# Substitutions in a minibinder against TsaE

The target is the tRNA threonylcarbamoyladenosine biosynthesis protein TsaE from Candidatus Cloacimonadota.

Target sequence: MTLTFELDSLEDTAAFARKLQPLLKRGDVICLSGDLGSGKTTFVQALGQALGIQEDIDSPSFVMLKEYHSGRLPLYHLDLYRIREPHELMDLGLFDIIENGVTAIEWPQIAEQLFPYQTLSLHFEYDGESRKLKVQGEEEYLVILKEYIQNKEI

Starting binder sequence: MLIDYILKNEEVIEAFVTEKGDVFVKFKYKDYQIVLYWSAKKNYLLVEIAKNGKKVFRGEKDMTKEEFEKMTFEEFLEFLKKKGFYPLLR

Predicted starting complex, target first:
Amino acid sequence: MTLTFELDSLEDTAAFARKLQPLLKRGDVICLSGDLGSGKTTFVQALGQALGIQEDIDSPSFVMLKEYHSGRLPLYHLDLYRIREPHELMDLGLFDIIENGVTAIEWPQIAEQLFPYQTLSLHFEYDGESRKLKVQGEEEYLVILKEYIQNKEI
Amino acid sequence: MLIDYILKNEEVIEAFVTEKGDVFVKFKYKDYQIVLYWSAKKNYLLVEIAKNGKKVFRGEKDMTKEEFEKMTFEEFLEFLKKKGFYPLLR
């Protein structure tokens, strides 16, 4: 149902992204939640590296969307912090974006209202001392990611 | 037609029309959640269907505004059948 991981280093984040990357396909949506500085953009950077993306990945910020096409799959990086209403996502072409690759969405709450299906949800928590990642999603992703916990020491 | 039928007869979760005339409806039908999105710019209807949070169908149909406004719920179900999605048809 919900998996919890300890991500104590950048390498832990990179290892998690490497385990996740082979499962991803066109049309997959990854929802990234958590406070500022909690690790959301760091995860997207790690995922981009795992996909083989050559460009530097940074927060979309004011432009809301950045696209990366040099890896195994197109990666769309959305930041919806400034979005107020669901119809703004239609104006952006959300469903067309999703159809074309893997979409990673920071501040995803307003977009989640539009999906009829469960997305892969990554919730990042940082309390100043430890960093945790809570994962929800389809069982096939969770089973493989659960094996990541069991094999972390390798 | 399709949208009016859904609004009258089904449990609607979310619905809106954009300033550009796009139409979005998310509703429950039996054990499914269904999203209909008609794009005024691209003149197509997108349908996505999930059961228990899992995507079970995605389909598109080229469709002008006039065709969309005249589409019936029965024609919608026939579209799904033609695309191989039978669980909504008994």

Every structure here is computed rather than measured, so read each effect on binding as a prediction.

Q: Is predicted binding to TsaE enhanced by the p.Phe24Thr variant?

A: No, it is greatly diminished. On the binder's second strand, Phe24 rests against target Phe95 and Leu114. With threonine, the binder can no longer be placed reliably on the target. A small, polar side chain is probably a poor substitute for a ring on this hydrophobic patch.

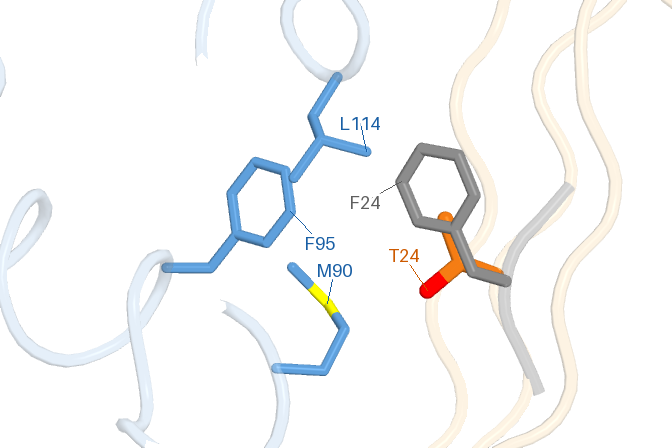
The p.Phe24Thr variant laid onto the earlier pose, with the old side chain gray, the new one orange, and target Met90, Phe95 and Leu114 blue. Dashes in these pictures mark polar contacts in a single prediction; the text follows the consensus of the predictions, so the two can differ.

Q: Is p.Gly59Arg a predicted improvement over the running best, still the starting design?

A: No, it's a large step backward. Binder Gly59, on the fifth strand, has no consistent target partner, and arginine leaves the binding arrangement uncertain. Contacts don't explain this, though the fold may lack room for a long side chain here.

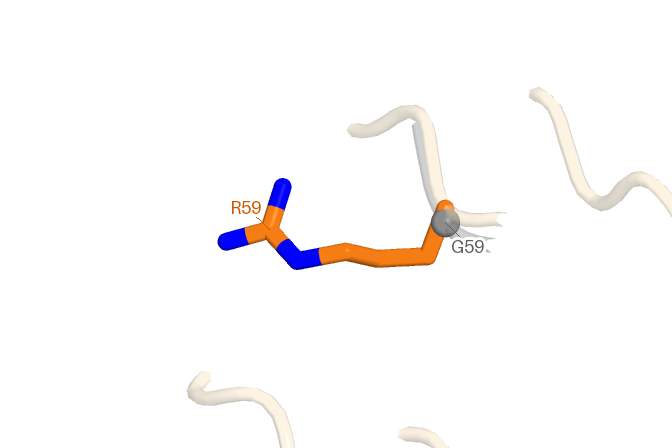
The p.Gly59Arg substitution, with no target residue near enough to show.

Q: Would ordering p.Glu48Met give me a better predicted binder than I have now?

A: Yes, a better one, and it becomes the running best. Glu48, on the binder's fourth strand, lies against target Phe95. Methionine keeps that contact and adds target Pro116, and its flexible, nonpolar chain plausibly suits both better than a carboxylate does. Elsewhere, binder Lys20 gains a salt bridge to target Asp91, and binder Arg58 a hydrogen bond to the backbone of target Phe95.

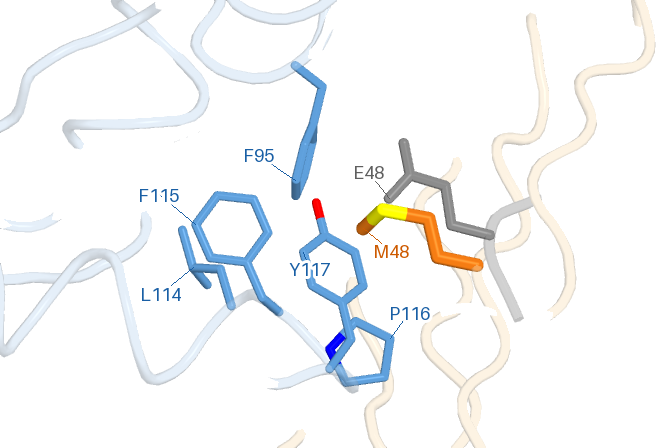
The p.Glu48Met substitution beside target Phe95, Leu114, Phe115, Pro116 and Tyr117.

Q: If the binder carried p.Lys54Arg, would its modelled binding get stronger?

A: No, it would stay about the same. On the binder's fifth strand, Lys54 touches target Glu138 and forms a salt bridge with Glu140. Arginine keeps the charge but only grazes target Tyr117 and Glu139, suggesting that the original bridge is dispensable. Lysine stays.

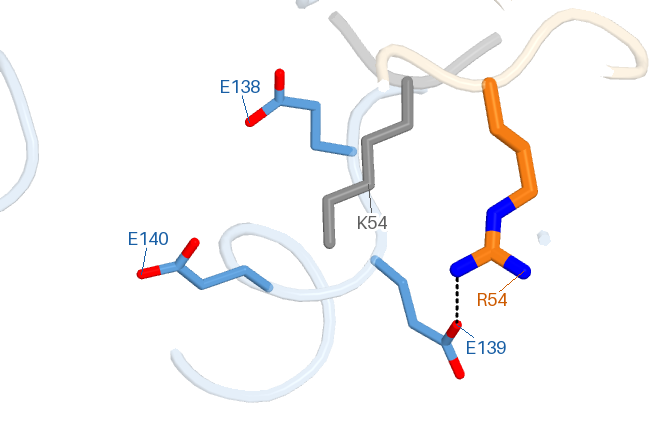
The p.Lys54Arg substitution near target Glu138, Glu139 and Glu140.

Q: True or false: p.Tyr37Val would boost predicted affinity.

A: False; predicted affinity stays level. Tyr37, on the binder's third strand, contacts target Met90 and Phe95, and valine reaches both too. In this design, a smaller hydrophobic group seems sufficient. The running best keeps tyrosine.

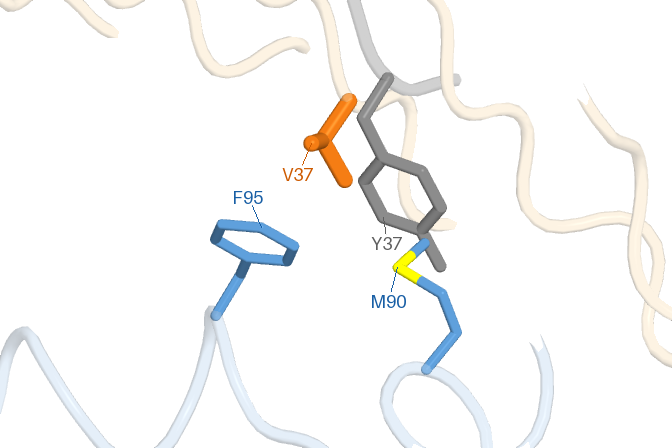
The p.Tyr37Val substitution beside target Met90 and Phe95.

Q: Is computed binding enhanced by the p.Lys26Ile variant?

A: No, it is diminished. From the binder's second strand, Lys26 hydrogen bonds to the backbone of target Gln113 and Phe115. Isoleucine cannot make those bonds and leans on target Pro116 instead. The cost could come from the lost bonds or from placing a branched, nonpolar group beside polar backbone atoms.

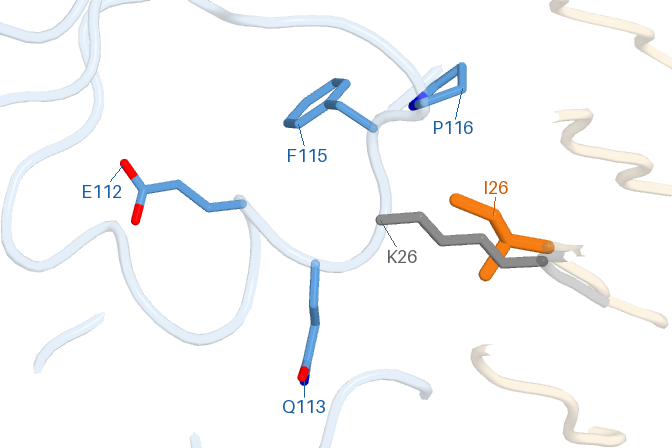
The p.Lys26Ile substitution with target Glu112, Gln113, Phe115 and Pro116.

Q: Is p.Lys26Ala an improvement over the running best in predicted binding?

A: No, it's on par, so lysine stays. Alanine gives up the same hydrogen bonds and makes no lasting target contact. Isoleucine's penalty therefore more likely reflects its bulk or shape, although a new hydrogen bond from binder Tyr37 to target Asp96 may compensate in the alanine variant.

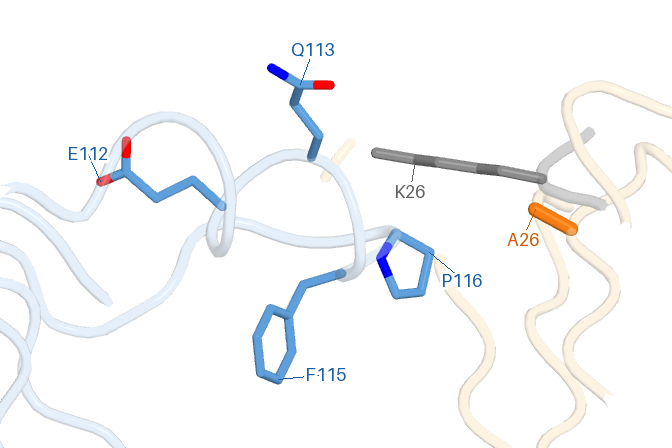
The p.Lys26Ala substitution with target Glu112, Gln113, Phe115 and Pro116.

Q: Would ordering p.Lys20His give me a better binder?

A: No, the prediction is an equivalent binder. Lys20, in a binder loop, forms a salt bridge with target Asp91, which the shorter, mostly neutral histidine only brushes. The bridge may be worth little, or new contacts, such as binder Glu14 against target Pro86, may offset its loss. Lysine is retained.

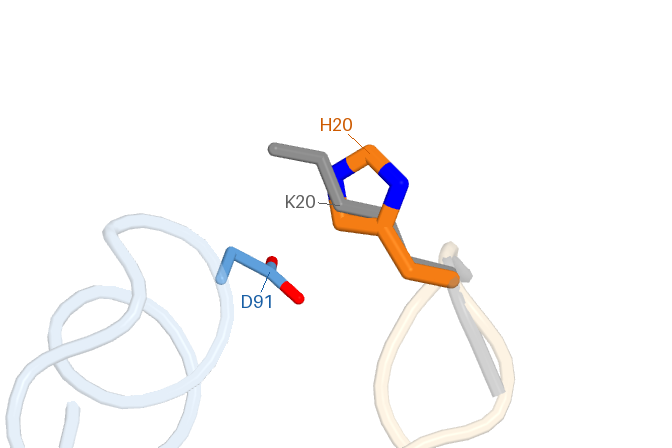
The p.Lys20His substitution near target Asp91, with the old binder laid onto the new pose.

Q: If the binder carried p.Glu60Tyr, would its predicted binding get stronger?

A: No, it would stay about the same. Glu60, on the binder's fifth strand, holds a negative charge close to target Glu99. Tyrosine removes that pairing but finds no stable partner, so relieving the repulsion appears insufficient by itself. The running best is unchanged.

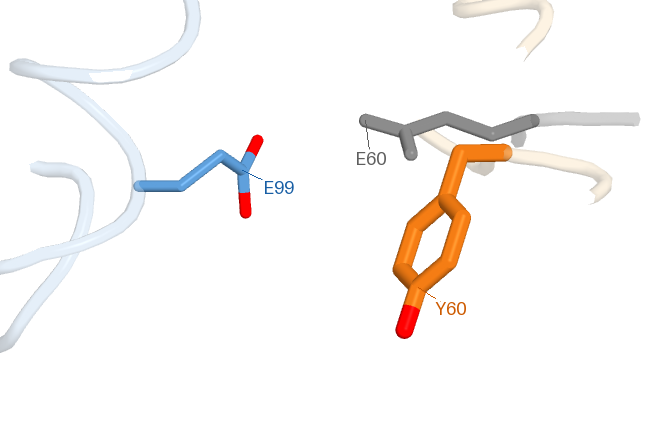
The p.Glu60Tyr substitution near target Glu99.

Q: True or false: p.Ile49Val would boost computed affinity.

A: False; computed affinity stays level, and isoleucine remains. At this position on the binder's fourth strand, either residue only skims target Pro116, so trimming one carbon probably matters little to the interface.

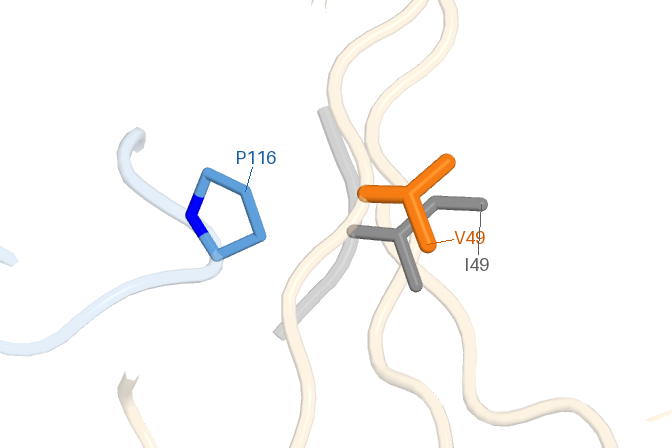
The p.Ile49Val substitution near target Pro116.

Q: Is predicted binding enhanced by the p.Lys42Tyr variant?

A: Yes, it is enhanced, and Tyr42 joins Met48 in the running best. This binder loop position trades a salt bridge with target Asp96 for packing against the same residue. Binder Thr18 and Phe24 also gain contact with target Met90, while other contacts disappear, including the bridge from binder Lys20 to target Asp91. The benefit may come from the ring's broad surface or from the wider resettling.

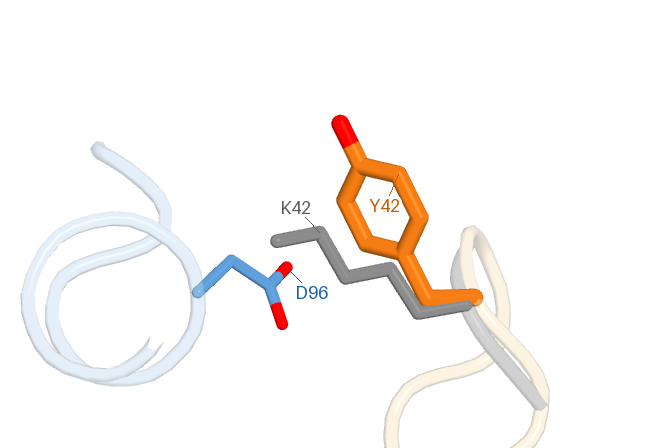
The p.Lys42Tyr substitution beside target Asp96, with the old binder laid onto the new pose.

Q: Is p.Glu60Arg an improvement over the running best in modelled binding?

A: Yes, an improvement, and it is carried forward. Where binder Glu60 faces a like charge in target Glu99, arginine forms a salt bridge, although binder Leu46 loses touch with target Phe95. Since tyrosine here makes no difference in the earlier design, the gain probably depends on adding attraction as well as removing repulsion.

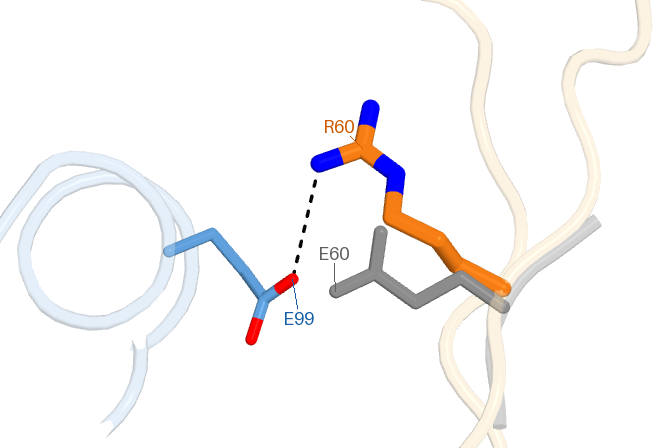
The p.Glu60Arg substitution beside target Glu99.

Q: Would ordering p.Gln33Val give me a better binder than I have now?

A: No, an equivalent binder is expected. Gln33, on the binder's third strand, hardly reaches target Pro116. Valine settles against it, but binder Met48 loses contact with target Phe115, and the two effects may cancel. Glutamine stays.

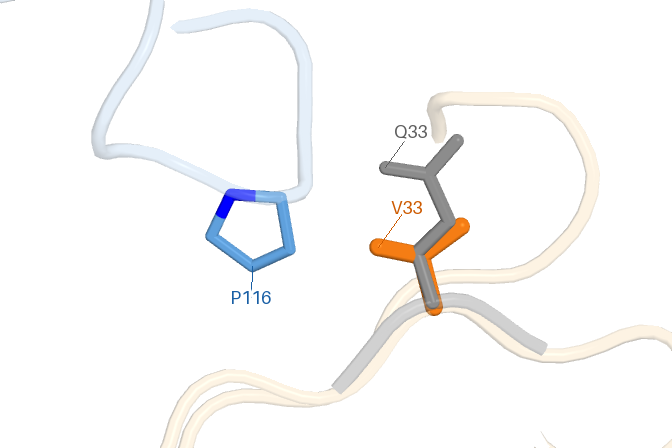
The p.Gln33Val substitution beside target Pro116.

Q: If the binder carried p.Phe24Val, would its binding get stronger?

A: No, it is predicted to weaken instead. Binder Phe24 now spans target Met90, Phe95 and Leu114, while valine reaches only Met90. Together with the threonine result, this suggests that the position needs size as well as hydrophobic character.

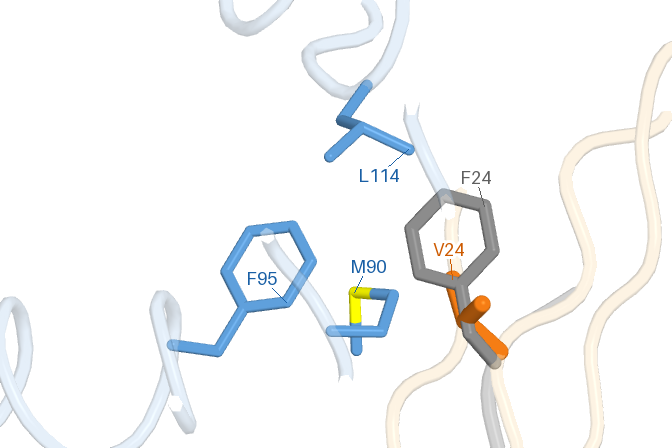
The p.Phe24Val substitution with target Met90, Phe95 and Leu114.

Q: True or false: p.Tyr37Leu would boost predicted affinity.

A: False; predicted affinity drops sharply. Besides touching target Met90 and Phe95, binder Tyr37 now rests against target Asp96 and hydrogen bonds to it. Leucine keeps only the hydrophobic partners. Target Phe95 also loses its contact with binder Phe24 and its backbone hydrogen bond with binder Tyr44.

Valine is tolerated here earlier, but in a design where Tyr37 has no such bond to lose. The tyrosine may matter more in the present interface, or leucine's shape may disturb its neighbors. These variants cannot separate the two explanations.

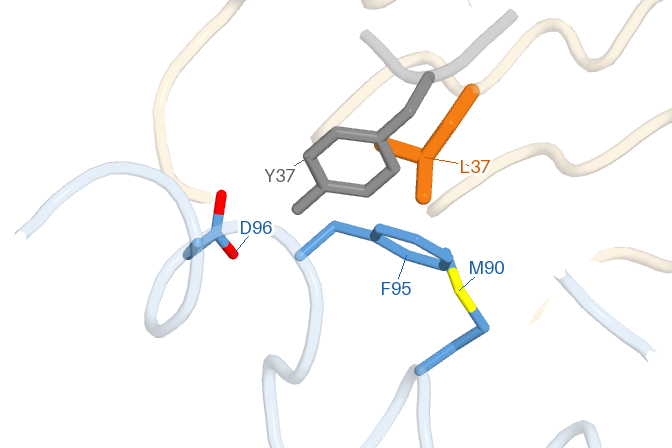
The p.Tyr37Leu substitution with target Met90, Phe95 and Asp96.

Q: Is modelled binding enhanced by the p.Leu7Phe variant?

A: No, it is essentially unaltered, and leucine stays. At this site in the binder's first helix, neither side chain consistently meets the target, so the ring presumably has nothing to add.

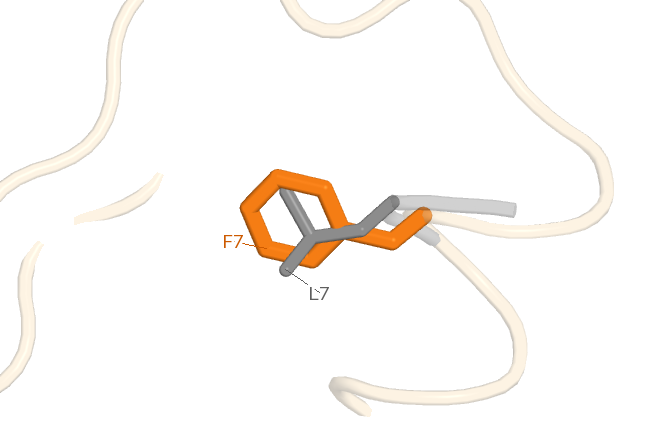
The p.Leu7Phe substitution, with no target residue near enough to show.

The best design overall carries p.Lys42Tyr/p.Glu48Met/p.Glu60Arg. It is predicted to bind far better than the starting design, and its interface is modelled with confidence.

Final binder sequence: MLIDYILKNEEVIEAFVTEKGDVFVKFKYKDYQIVLYWSAKYNYLLVMIAKNGKKVFRGRKDMTKEEFEKMTFEEFLEFLKKKGFYPLLR

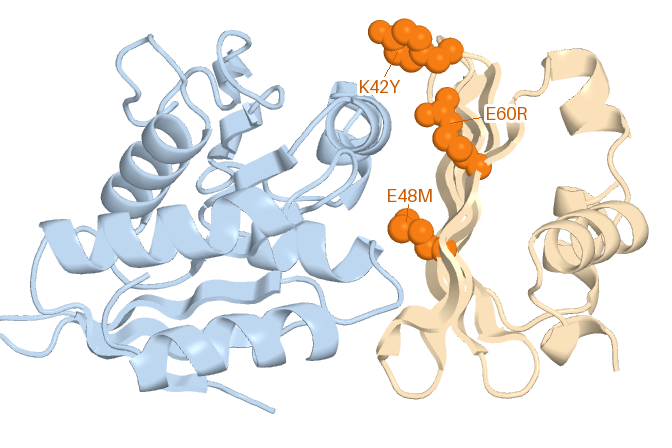
The final complex, with the target pale blue, the binder pale orange, and the side chains changed by p.Lys42Tyr/p.Glu48Met/p.Glu60Arg as orange spheres.

The predictions favor a binder that covers the target's Met90, Phe95, Leu114 and Pro116 with substantial nonpolar side chains, notably an aromatic ring at binder position 24 and methionine at 48. Around target Asp96, they favor tyrosine at binder position 42 for packing and, in the final design, tyrosine at 37 for both packing and a hydrogen bond. Binder Ser39 and Tyr44 also hydrogen bond to that aspartate, though neither is tested by substitution. Opposite target Glu99, positive charge is preferred, with binder Arg60 forming a salt bridge alongside Arg58.

The same predictions argue against shrinking binder Phe24, or placing leucine at 37, isoleucine at 26 or arginine at 59. They also favor replacing the binder's glutamates at 48 and 60 with side chains that complement what they face: nonpolar against the hydrophobic patch, and positive against its acidic edge.